# Design review: a minibinder for a Pseudomonas lurida protein

The target was an autoinducer binding domain-containing protein from Pseudomonas lurida.

Target sequence: MFESFQLGSAELGYEYCSVLLLRTDTPSATPLFSKSSFPDIWNQHFKQNYDYQNNPIVSHCQASALHMLWSWSLFNPLPKLWEDLCRFGLQHGFSQAVHDPHGLTGILCFARKVPGHPSRGLL

Starting binder sequence: SSLLLMSLRFLAEVVEEEGDKEAALAALFLAANNKEEVSEEEDEERREVLREIIRLALGEDVAEELFSESKSARELGRAGSEKLEESS

Predicted structure:
Amino acid sequence: MFESFQLGSAELGYEYCSVLLLRTDTPSATPLFSKSSFPDIWNQHFKQNYDYQNNPIVSHCQASALHMLWSWSLFNPLPKLWEDLCRFGLQHGFSQAVHDPHGLTGILCFARKVPGHPSRGLL
Amino acid sequence: SSLLLMSLRFLAEVVEEEGDKEAALAALFLAANNKEEVSEEEDEERREVLREIIRLALGEDVAEELFSESKSARELGRAGSEKLEESS
């Protein structure tokens, strides 16, 4: 399963993808749906140590539809998450939101091992 | 191309491999609510992925009906999500 997806995303320059659906008006920010091709050891680490309530990616995506490149300054409110992303080699990523008028937010995240800018077609 | 198309392809694989109707609903929701204007060619690529998602989740007859009745990925996503919610 993930081998086929990883080949497809590598053709676009990114190895990993994550999709979240959240209610924007819910204080807990508990996802209605969450699926990820990120490494299993990262997914386990994230589930054990973090939630979405204070996640800088979630906060930005709930407030904006603009794409967002991940950077250390974005993660200032939760610097341990940035340190963990770097330790796992997953810091080279970006996110974008999809909003509906009825209070759902979709959050799309992509990451890769190599630094660089996303291709123009992804933006 | 676009983040949406990559996400739809990822979710289509999840639906195919796991039979996950929540992944199908997520994909249809994302398509229905994406406000990005895209080329006619990109929109048709999105529509083809959505057709496959609907086929996997609801069957070929439903997929062909909704695909023929819609003119955009956004319309197909909306129609598909409504149909999938009716079946659950």

All structures and binding outcomes described here were computed predictions, not measurements.

## Helix 1 and its partner, helix 2

The first mutant, L3->F + L30->V, ranked far worse than the starting design, which remained the baseline. Binder L3, early in helix 1, had rested against target F94, Q96, F110 and L122, while L30 in helix 2 had covered target V98 and L108. The mutant could not be placed reliably on the target. A bulkier ring at position 3 or a shorter, beta-branched side chain at 30 may have spoiled the fit.

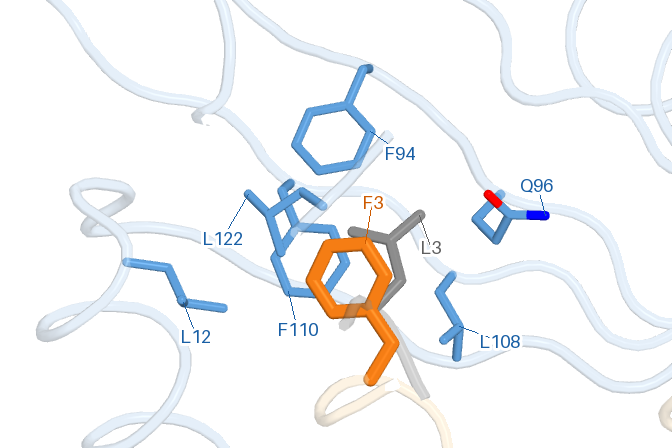
Binder L3->F, with the old side chain in gray, the new one in orange, and target residues including F94, Q96, F110 and L122 in blue. Throughout, dashed lines are the polar contacts of just the one model drawn; the text follows the consensus of the predictions, so the two can differ.

L3->P + E13->Q ranked better and became the baseline. Proline, which is often tolerated in a helix's first turn, kept the contacts with target F94 and F110 but gave up Q96 and L122. Binder E13 had hydrogen-bonded to target S4 and the backbone of F5, whereas Q13 only grazed F2 and F5. Binder E17 also lost its contact with target M1. These losses did not explain the gain, and neither replacement was tested alone.

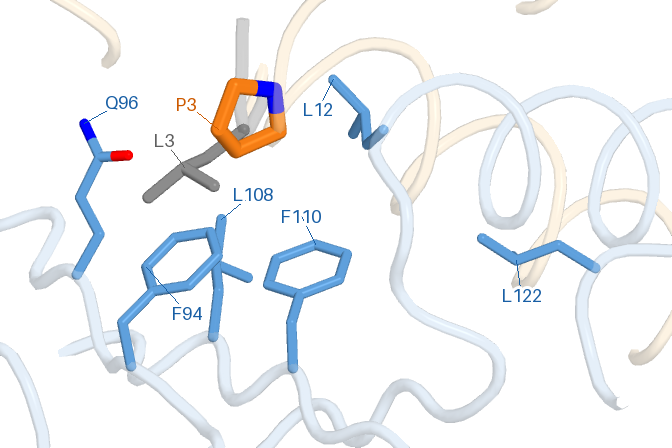
Binder L3->P beside target F94, Q96, F110 and L122.

With R9->I, predicted affinity was far lower. Binder R9 in helix 1 had lain against target F5, and no dependable binding mode emerged for the mutant. Isoleucine may have lacked arginine's reach or suited the helix less well, though the old contact hardly accounted for so large a drop.

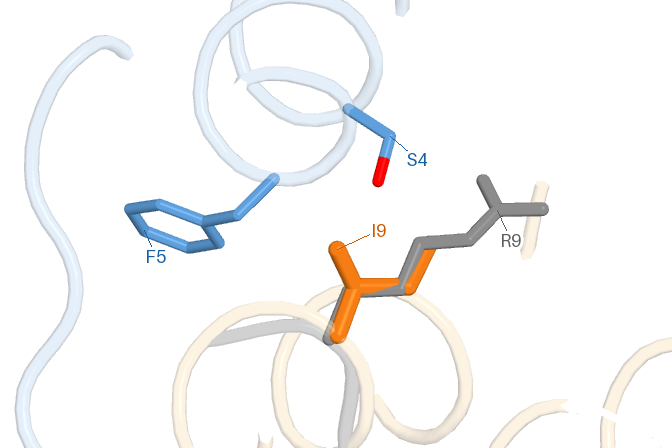
Binder R9->I, overlaid on the baseline pose, near target S4 and F5.

V14->G + F29->P was predicted to be strongly deleterious. Binder V14 had touched target K35, and F29 had nestled against target L21, D100 and L104. The mutant's position was uncertain. Glycine tends to loosen a helix, and proline within one breaks its backbone hydrogen bonding, so both binding helices may have suffered.

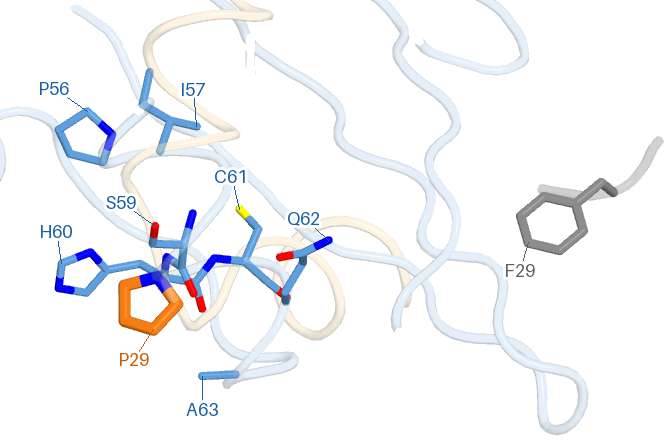
Binder F29->P, superimposed on the baseline pose, with target P56, I57, H60 and nearby residues.

The mutant A23->H + L30->H ranked much lower. Both positions lay in helix 2, with A23 against target F33 and L30 against target V98 and L108. No trustworthy complex was obtained, but polar histidine rings were plausibly a poor match for these closely fitted hydrophobic sites.

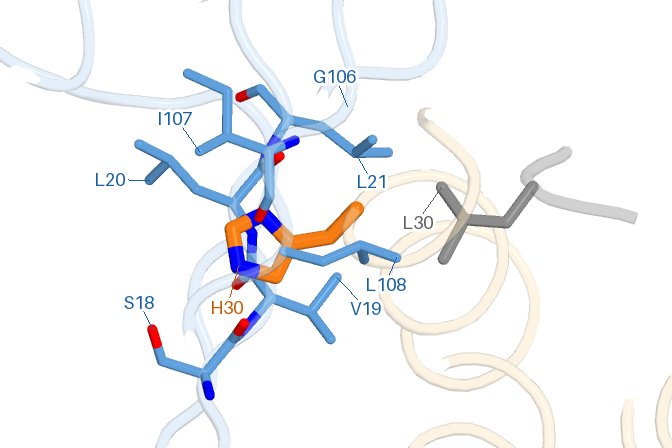
Binder L30->H, laid onto the baseline pose, near target V19, L21, G106 and L108.

## The patch around target L12 and F110

M6->S + A26->M was predicted to bind far more weakly. In helix 1, S6 retained methionine's contacts with target G8, L12 and F110 and added a hydrogen bond to the G8 backbone. In helix 2, M26 kept alanine's partners, target L21 and F33, and also reached V19, while binder F29 gained target V98. The contacts therefore did not explain the result. Serine may have buried less hydrophobic surface, or M26 may have crowded the interface.

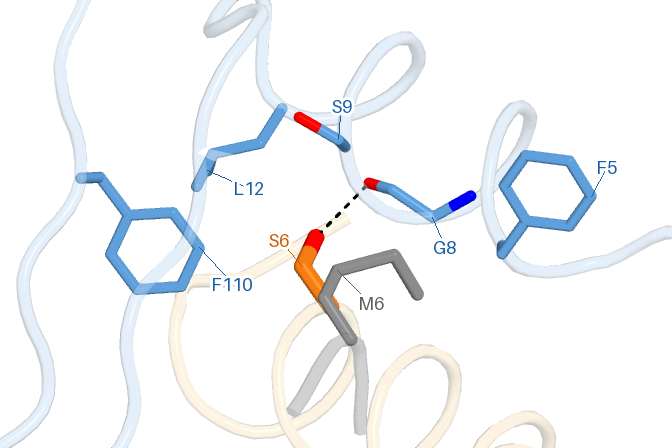
Binder M6->S among target F5, G8, S9, L12 and F110.

At the same positions, M6->F + A26->H ranked far worse. The baseline had a flexible methionine against target G8, L12 and F110 and a small alanine against target L21 and F33. The mutant's contacts could not be assigned with confidence. Either site may have been unable to accommodate a rigid ring.

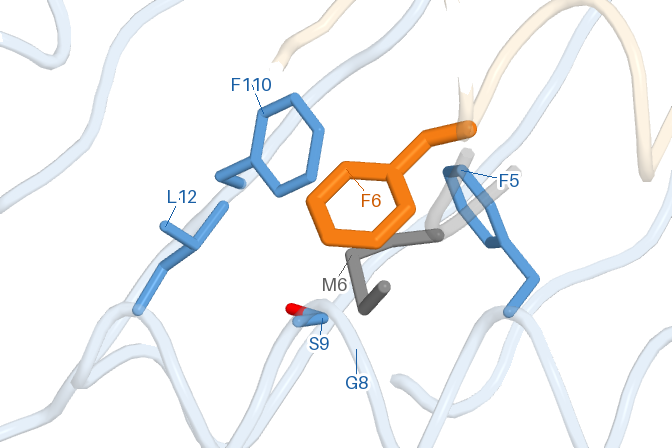
Binder M6->F with target residues including G8, L12 and F110.

The single replacement M6->R gave a much lower predicted affinity, showing that position 6 mattered in its own right. No reliable arrangement took the place of methionine's packing on target G8, L12 and F110. A likely cause was the cost of bringing a charge into a largely nonpolar patch.

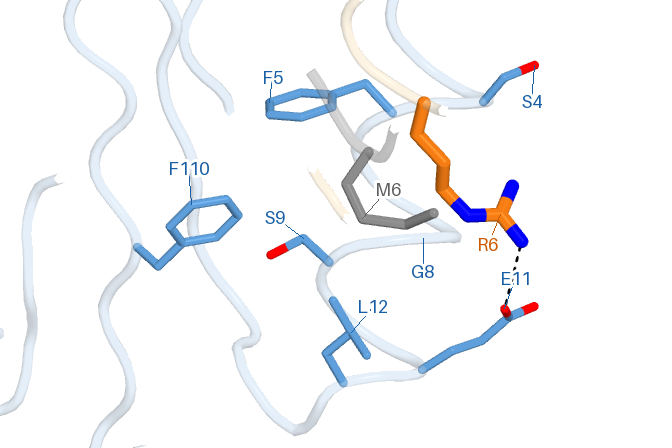
Binder M6->R near target G8, E11, L12 and F110.

## The loop after helix 2

N34->Y ranked higher and was carried forward, joining P3 and Q13 in the baseline. The asparagine in this binder loop had only brushed target V98, whereas tyrosine lay against both Q96 and V98. Its broad ring probably bridged the gap to that target strand and buried more surface, and a loop may have offered more room for it than the helical sites did.

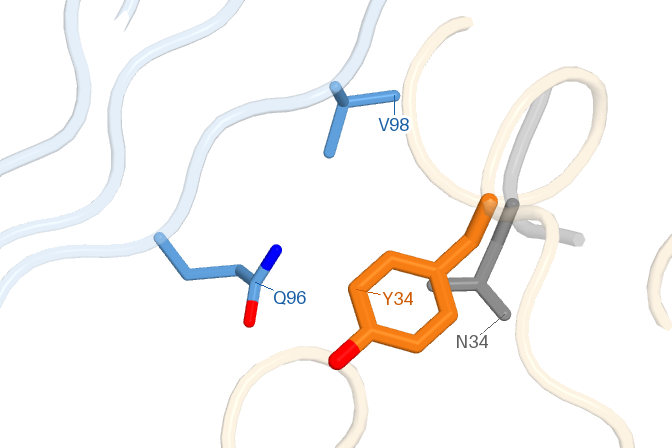
Binder N34->Y beside target Q96 and V98.

## The helical face over the target's strands

F10->Y was predicted to be severely deleterious. Binder F10, in the middle of helix 1, had been surrounded by target C17, V19, K35, S36 and S37. Although tyrosine added only a hydroxyl, the mutant had no well-defined placement. This suggested a snug site with no space or hydrogen-bonding partner for a polar group at the ring's tip.

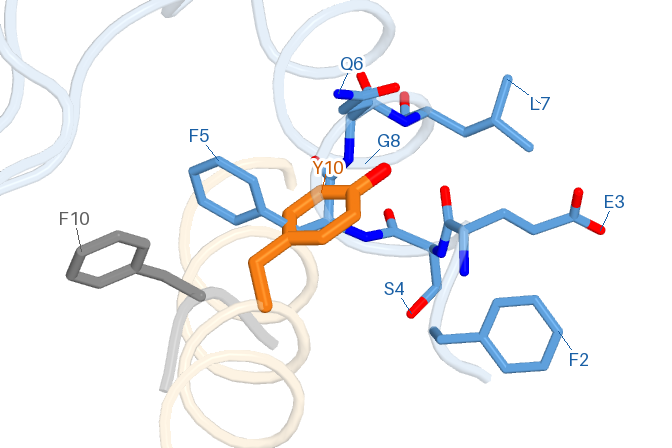
Binder F10->Y, overlaid on the baseline pose, with target F2 through G8.

Next along the helix, L11->A ranked worse. Leucine had reached target V19 and F33, while alanine made no lasting contact with the target. The shorter side chain presumably left that hydrophobic surface less well covered.

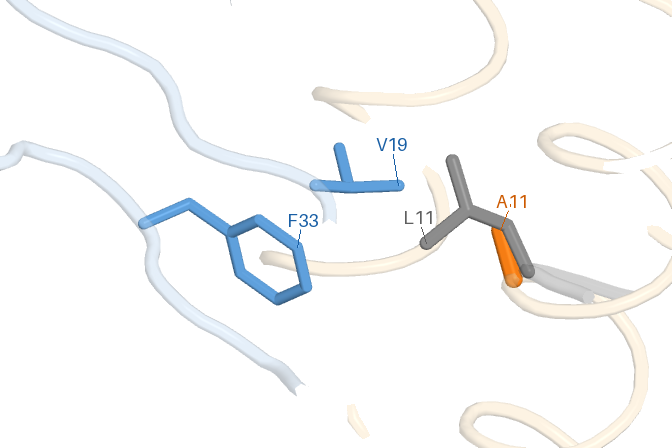
Binder L11->A opposite target V19 and F33.

For P3->K + E52->Q, predicted affinity was far lower. Lysine traded proline's packing on target F94 and F110 for contact with L123 and hydrogen bonds to H67 and the L123 backbone. Binder Y34 also lost target Q96. Position 52, in binder helix 3, had no stable target contact before or after. Lysine leaving the aromatic patch was thus the likelier cause, though the pairing left this unproven.

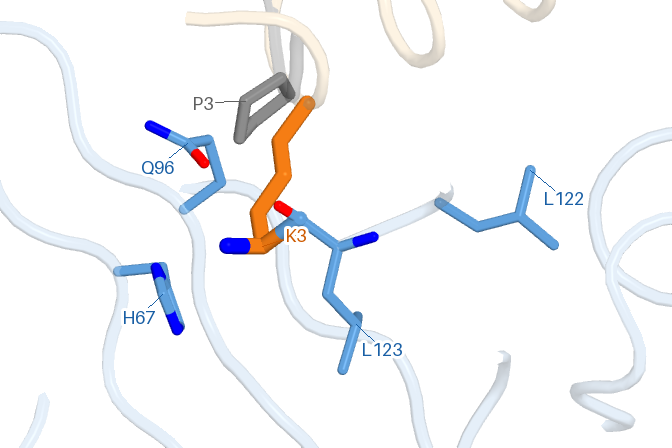
Binder P3->K, with the old binder laid onto the new pose, near target H67, Q96, L122 and L123.

A26->L + L30->M ranked far lower than the baseline, in which binder A26 met target F33 and L30 met target V98 and L108. The modelled complex was too uncertain to interpret. Because both replacements were hydrophobic, the result suggested that size and shape mattered on this face of helix 2, beyond nonpolar character alone.

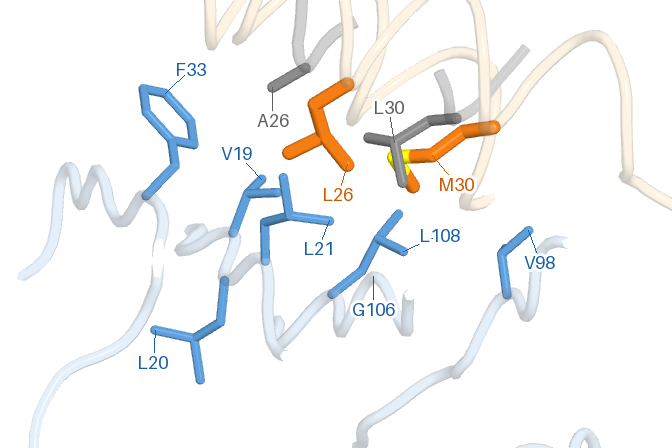
Binder A26->L + L30->M with target residues including L21, F33, V98 and L108.

## Target L108 and the interface edges

S7->A was predicted to be neutral, and the baseline kept serine. Both side chains sat against target L108 from helix 1, so the hydroxyl appeared to contribute little that a methyl group could not.

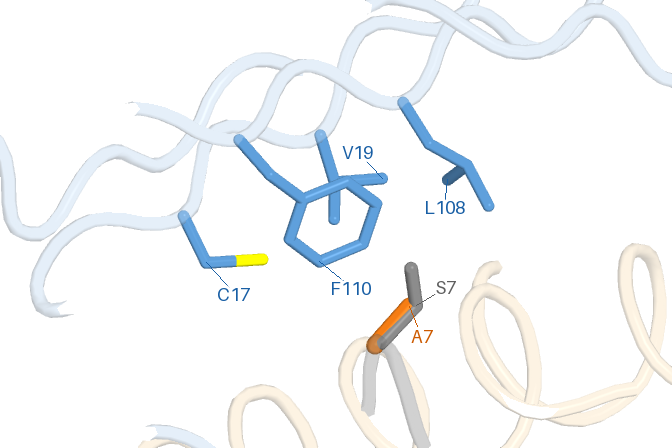
Binder S7->A near target C17, V19, L108 and F110.

L4->I + V49->I ranked about the same and was not adopted. Binder position 4 only skimmed target L108 as either leucine or isoleucine, and position 49 in helix 3 formed no persistent target contact in either form. These conservative replacements probably lay too far from the main interface to matter.

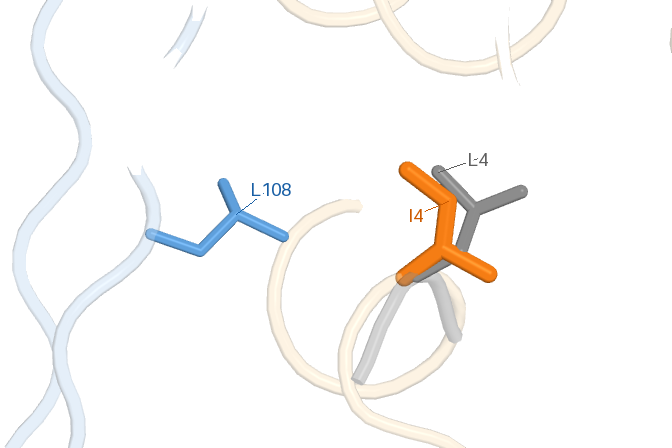
Binder L4->I beside target L108.

The mutant S2->F + E22->F was predicted to bind much more weakly. Binder S2, at the start of helix 1, had made glancing contact with target L122, and E22 in helix 2 had leaned on target F33. No credible docking emerged. The rings may have clashed, or losing glutamate may have destabilized the start of helix 2, but the old contacts did not settle the cause.

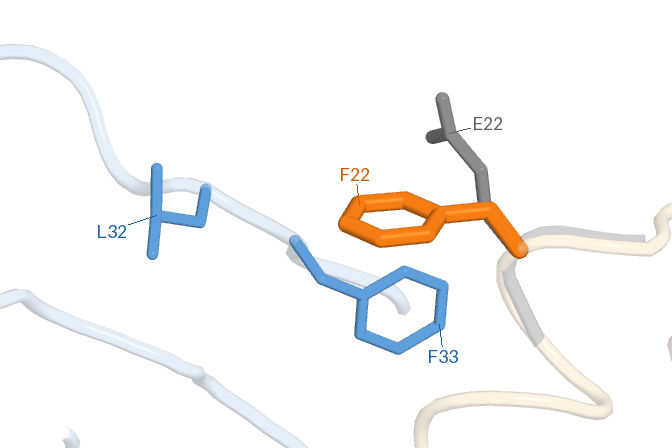
Binder E22->F, superimposed on the baseline pose, near target L32 and F33.

## The whole interface

The best design carried L3->P + E13->Q + N34->Y. It ranked far better than the starting design, and its interface was predicted with confidence.

Final binder sequence: SSPLLMSLRFLAQVVEEEGDKEAALAALFLAANYKEEVSEEEDEERREVLREIIRLALGEDVAEELFSESKSARELGRAGSEKLEESS

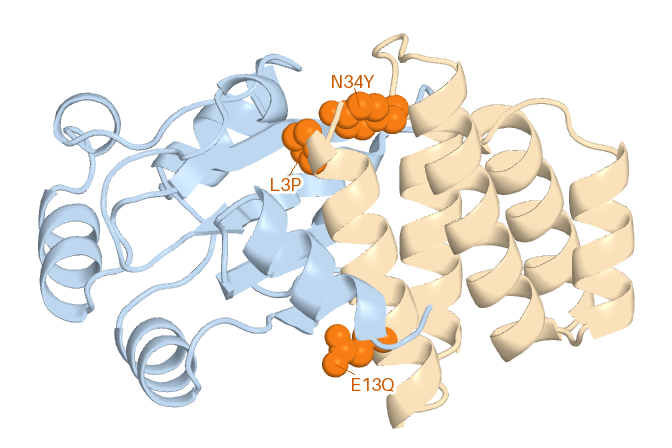
The whole final complex, with the target in pale blue, the binder in pale orange and the side chains that differ from the start as orange spheres.

The predictions favored two intact helices presenting closely fitted, mostly nonpolar side chains to the target's strands. In helix 1, single replacements supported keeping methionine at 6 for target L12 and F110, phenylalanine at 10 for the site around target C17 and V19, leucine at 11 for target V19 and F33, and arginine at 9. Proline at 3, introduced together with Q13, suited target F94 and F110, while position 7 accepted serine or alanine. Binder V14 and a salt bridge from the untested E18 engaged target K35.

In helix 2, the favored pattern was alanine at 23 and 26 against target F33, phenylalanine at 29 against target L21, D100 and L104, and leucine at 30 against target V98 and L108, although all that evidence came from paired replacements. Added bulk was predicted to help only at loop position 34, where tyrosine reached target Q96 and V98. The predictions argued against positive charge at 3 or 6, a hydroxyl on the ring at 10, a shortened side chain at 11, larger residues at the helix 2 alanines, and glycine or proline in the body of either helix.